User: The target is an aldehyde-activating protein from a Pseudomonadota bacterium: MSMSYQGGCACGAIRYEISAEPLASVDCYCRDCQKESGTGHESHMVFPHAAVKLIGRGKGWEMTADSGNKKTRFFCSTCGSPVYMTFGMMPDMFAIRAASLDDPSRYNPQVITYKKRAHAWAQLNPNVPAFDEMPLR

The starting minibinder is: DEEIEKELERLAKNEIFREISKALLKILKLDKSGKLKEWTPKEWFEKFIKLDEKLNELEKEVDDEDSEDFKKLRQIFIYVFFKHMGKSLGFIN

Where do they meet?

Advisor: The binder's helix 3 rests on target Leu23, Pro48 and Met90. Helix 4 covers a largely hydrophobic surface that includes target Val26, Met93, Val111 and Phe131, and the following loop sets binder Phe91 against target Val26, His44 and Val46. All structures and outcomes here are computed, with no experimental confirmation.

User: What does Lys87Arg + Leu89Glu + Ile92Leu do to the binder?

Advisor: It makes a poorer predicted binder. Originally, Leu89 touches target Phe87, Met90 and Met93, and Ile92 touches target Thr113 and Phe131. Glutamate may suit that first, oily patch badly, but the design cannot be placed reliably, so its contacts are unknown.

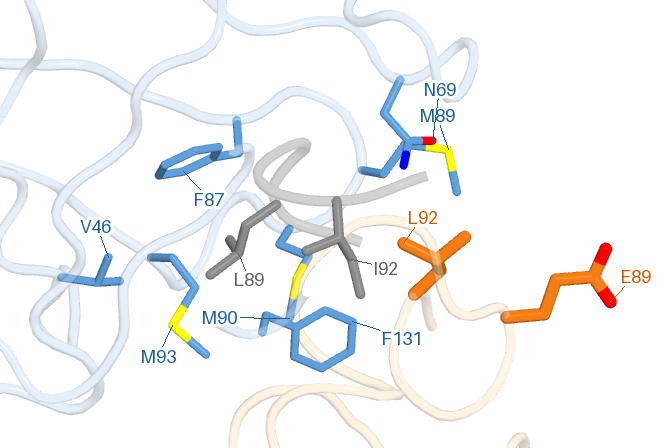
Ile92Leu and Leu89Glu overlaid on the earlier pose near target Phe87, Met93 and Phe131, with old side chains gray, new ones orange and target residues blue. In every panel, a dashed line is a polar contact in that particular model; the text counts only contacts that most of the models share.

User: And Ile49Val + Leu89Met + Ile92Tyr?

Advisor: This design is also inferior by the score. All three original residues touch the target, Ile49 at target Leu23. Without a trustworthy new pose, contacts cannot explain the loss.

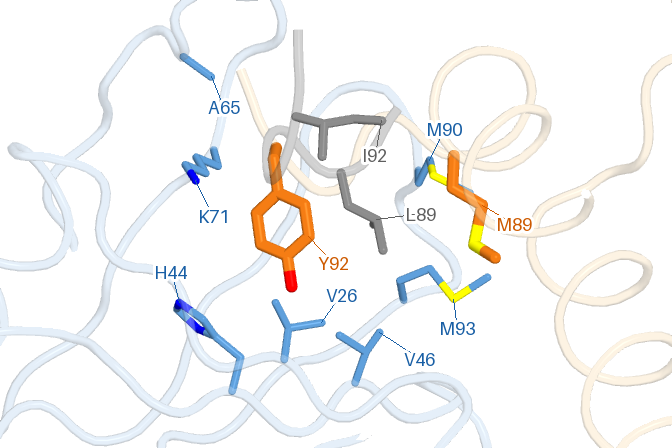
Ile92Tyr and Leu89Met overlaid on the earlier pose near target His44, Met90 and Met93.

User: What about Ile4Met + Leu89Met + Phe91Val?

Advisor: Predicted binding is poorer than at the start. Ile4 originally meets target Pro135, and valine at 91 may be too short to replace the ring. However, the placement is uncertain and no mutation is isolated.

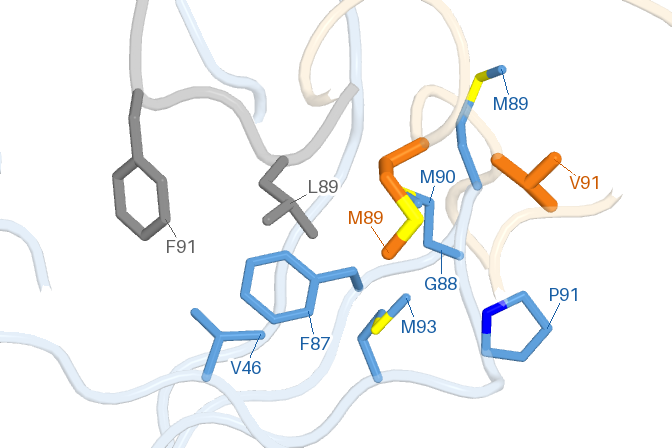
Phe91Val and Leu89Met overlaid on the earlier pose near target Val46, Phe87 and Met93.

User: How does Phe48Leu + Leu89Met + Phe91Met fare?

Advisor: It scores about level, so the start remains the current lead. Position 48 lets go of target Leu23, while 89 keeps its partners. Methionine at 91 holds only target His44 and Val46, a loss that new packing by binder Asp52 and Phe81 may offset.

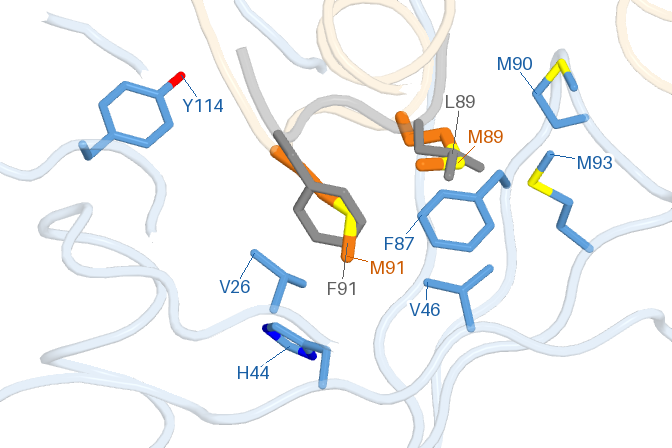
Phe91Met and Leu89Met beside target His44, Val46 and Phe87.

User: What about Phe82Val alone?

Advisor: It gives a better predicted binder, now the current lead. The ring on helix 4 lay against target Val26, Val111 and Phe131, and valine keeps only the last. The binder shifts, bringing its Phe81 onto target Leu23 and Ala24, so less bulk may let the helix settle more favorably.

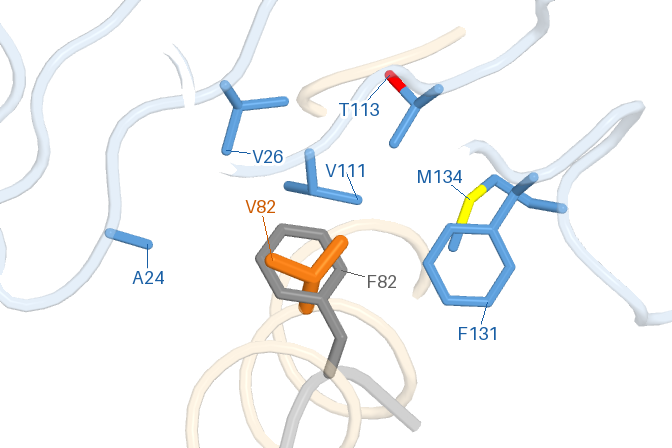
Phe82Val among target Val26, Val111 and Phe131.

User: And Ile49Val on top of that?

Advisor: Superior by the score, it is carried forward. This helix 3 residue trades packing on target Pro48 for a light brush with target Leu23. Binder Lys42 gains a backbone hydrogen bond to target Met89 and contact with target Pro91, perhaps because the shorter side chain lets the helix adjust.

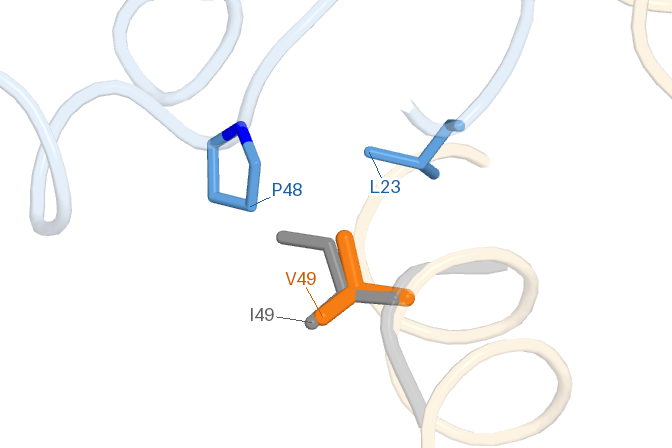
Ile49Val beside target Leu23 and Pro48.

User: What does Val82Leu do?

Advisor: The design is inferior by the score. Valine only grazes the target in the current lead, whereas leucine presses on target Val111 and Phe131 and the binder shifts. Since valine also beats phenylalanine, this spot seems to prefer less bulk.

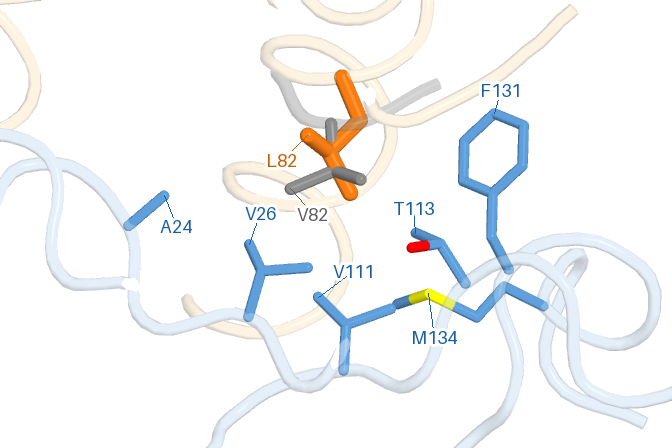
Val82Leu near target Val111, Phe131 and Met134.

User: And Lys83Glu?

Advisor: That is a far poorer predicted binder. The helix 4 side chain reverses charge and moves from target Pro135 to Leu136. Binder Lys42 loses its new contacts, and binder Asn93 its hydrogen bond to target Asp32. These changes do not clearly explain so large a drop.

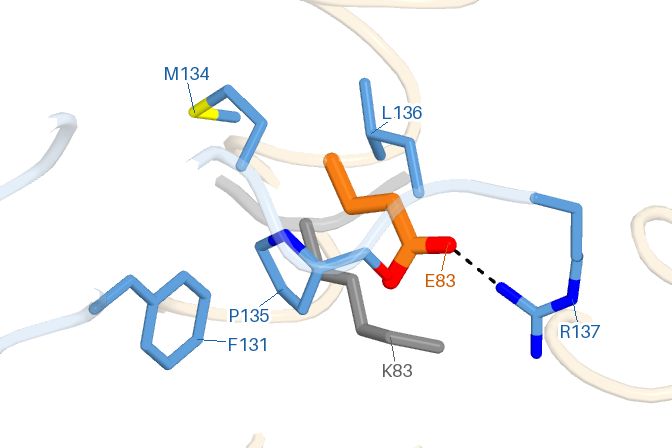
Lys83Glu beside target Pro135, Leu136 and Arg137.

User: How about Phe91Met by itself?

Advisor: It comes out inferior by the score. Methionine keeps the ring's partners, target Val26 and His44, and adds target Val46 and Phe87, while binder Pro41 and Lys42 lose contacts. A rigid ring may fit this pose better than a flexible chain with more neighbors.

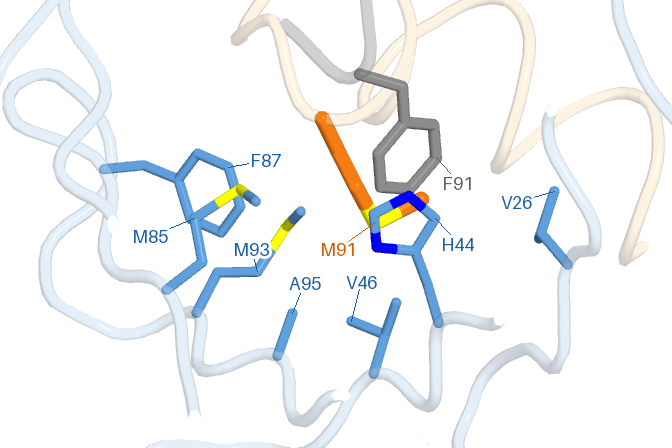
Phe91Met among target Val26, His44, Val46 and Phe87.

User: What comes of Asp52Ser + Tyr79Met?

Advisor: A better predicted binder results and becomes the current lead. Serine largely withdraws from target Leu23, while position 79 keeps target Phe131 and adds Pro135 and Leu136. Removing a charge beside leucine could help, as could methionine molding to a nonpolar stretch, but the effects cannot be separated.

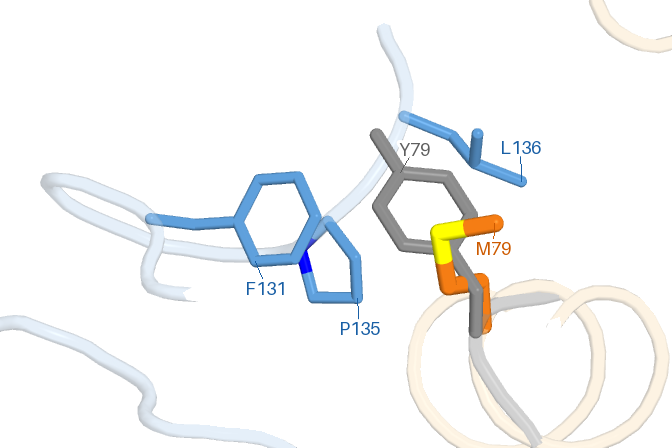
Tyr79Met beside target Phe131, Pro135 and Leu136.

User: And Ile78Met?

Advisor: By the score, it is inferior. Both side chains reach from helix 4 to target Ala24 and Gln110, but methionine exchanges target Val111 for Leu23. Branched isoleucine may fill that space more snugly.

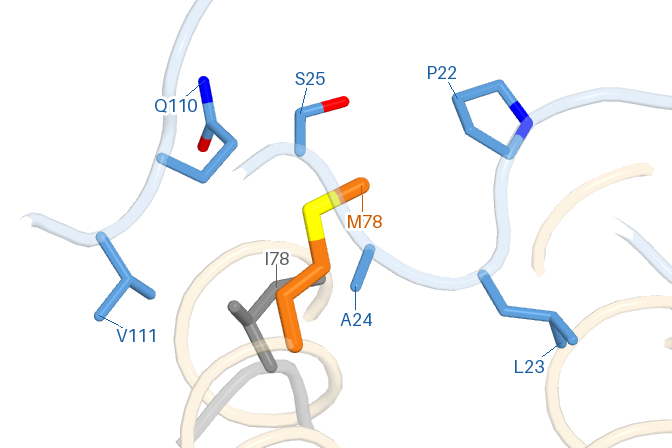
Ile78Met near target Leu23, Ala24, Gln110 and Val111.

User: What about Val49Thr + Asn56His?

Advisor: The score is essentially unchanged, and neither is kept. Polar threonine loosens the packing on target Leu23 and Pro48. Histidine settles against target Glu21, which asparagine only skimmed, and hydrogen-bonds to the backbone of target Pro22. Gain and loss may cancel.

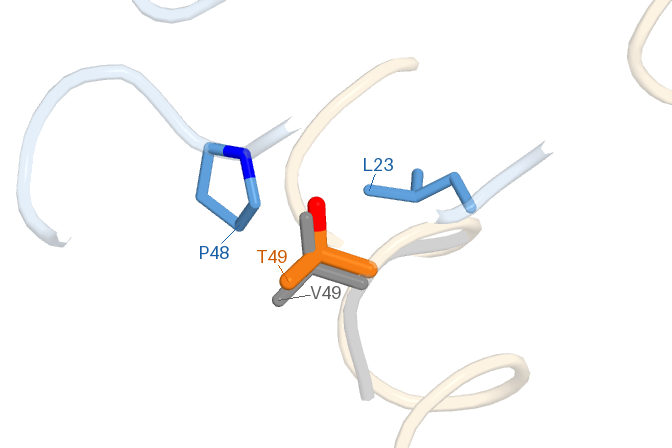
Val49Thr beside target Leu23 and Pro48.

User: How does Trp44Lys + Lys83Glu + Ser88Tyr do?

Advisor: It is superior by the score and takes over as the current lead. Position 44 has no stable target contact either way. Serine at 88 scarcely reached target Asn69, whereas tyrosine lies against it and target Met90, with a backbone hydrogen bond to the asparagine. Position 83 switches its hydrogen bond from the backbone of target Arg137 to that of Leu136, and touches both.

Lys83Glu alone was very costly earlier, so either its effect depends on the surroundings or its companions outweigh it.

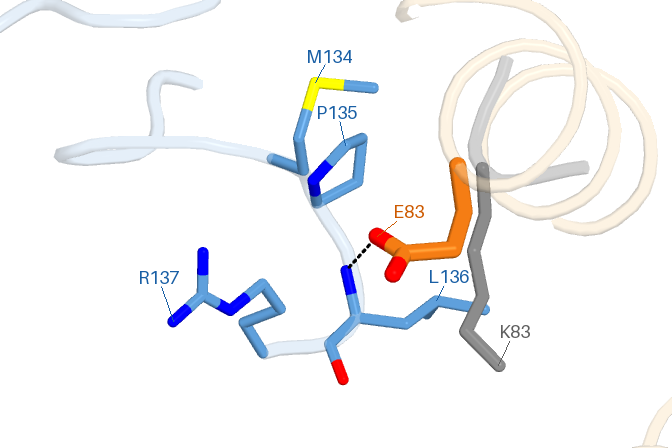
Lys83Glu near target Leu136 and Arg137.

User: And Ser52Phe?

Advisor: Predicted binding is about the same, so serine stays. The ring covers target Glu21, Pro22 and Leu23, where serine made little contact, but binder Val49 and Phe45 lose packing. Helix 3 appears to swap one foothold for another.

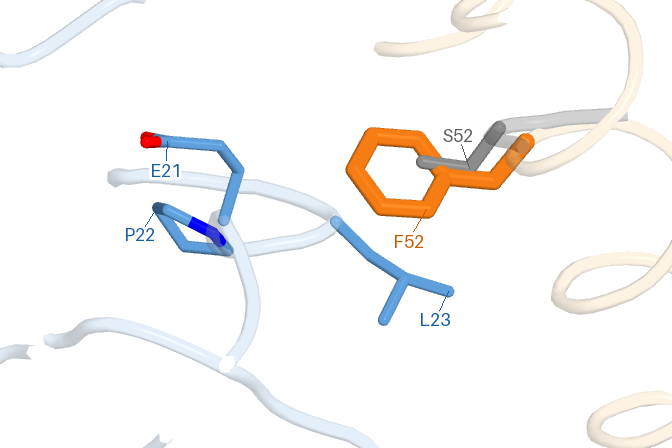
Ser52Phe beside target Glu21, Pro22 and Leu23.

User: What does Leu89Met do alone?

Advisor: It roughly ties with the current lead and is not adopted. Like leucine, it nestles against target Val46, Phe87 and Met93, with a backbone hydrogen bond to target Lys71. Either hydrophobic side chain seems to serve.

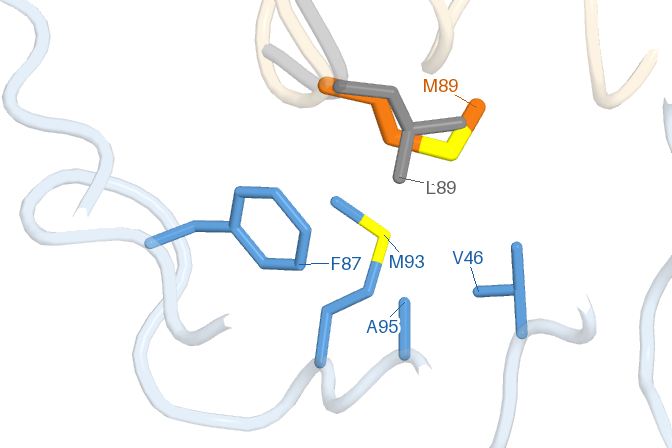
Leu89Met among target Val46, Phe87 and Met93.

User: And Gln75Pro + Phe81Val?

Advisor: The pair yields a poorer predicted binder. Proline loses glutamine's hydrogen bond to the backbone of target Gln110 and may strain helix 4. Valine hardly reaches target Ala24, where the ring spanned target Leu23, Ala24 and Val46. Either mutation could be responsible.

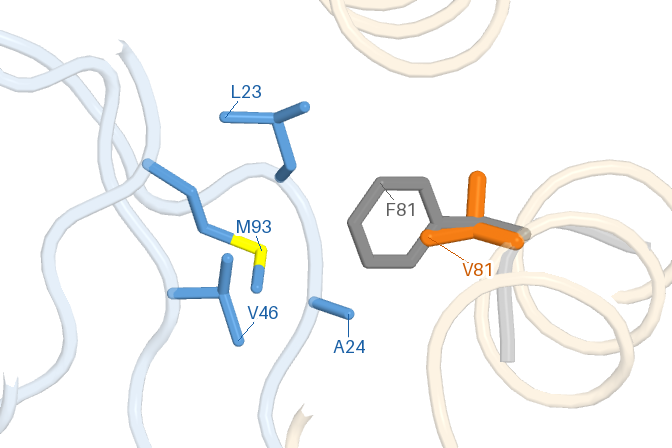
Phe81Val near target Leu23, Ala24 and Val46.

User: Which design is best overall?

Advisor: The one carrying Trp44Lys + Ile49Val + Asp52Ser + Tyr79Met + Phe82Val + Lys83Glu + Ser88Tyr, a far better predicted binder than the start, with a confidently modelled interface: DEEIEKELERLAKNEIFREISKALLKILKLDKSGKLKEWTPKEKFEKFVKLSEKLNELEKEVDDEDSEDFKKLRQIFIMVFVEHMGKYLGFIN

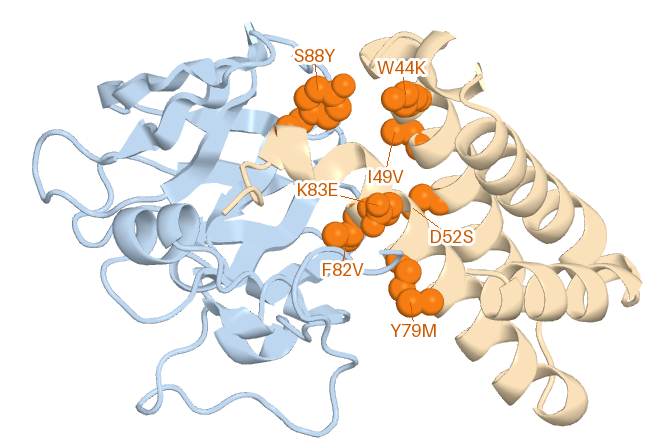
The final complex, with the target pale blue, the binder pale orange and side chains that differ from the start as orange spheres.

User: What does this target want from a binder?

Advisor: The predictions favor hydrophobic side chains sized to their spots. On the binder, that means isoleucine at 78 against target Val111, leucine or methionine at 89 against target Phe87, and a ring at 91 against target Val26 and His44. Compact valine is preferred at 49 and 82, and binder Phe45 spreads from target Leu23 to Met93. Binder Met79, Phe81 and Tyr88 add packing, though their support comes from combined mutations.

Polar contacts complete the modelled interface, including a salt bridge from binder Lys42 to target Asp92 and a hydrogen bond from binder Gln75 to target Gln110.

The predictions discourage bulk at 82, methionine at 78 or 91, and treating Lys83Glu as helpful in itself. Less certainly, they disfavor charge at 89, proline at 75 and valine at 81 or 91.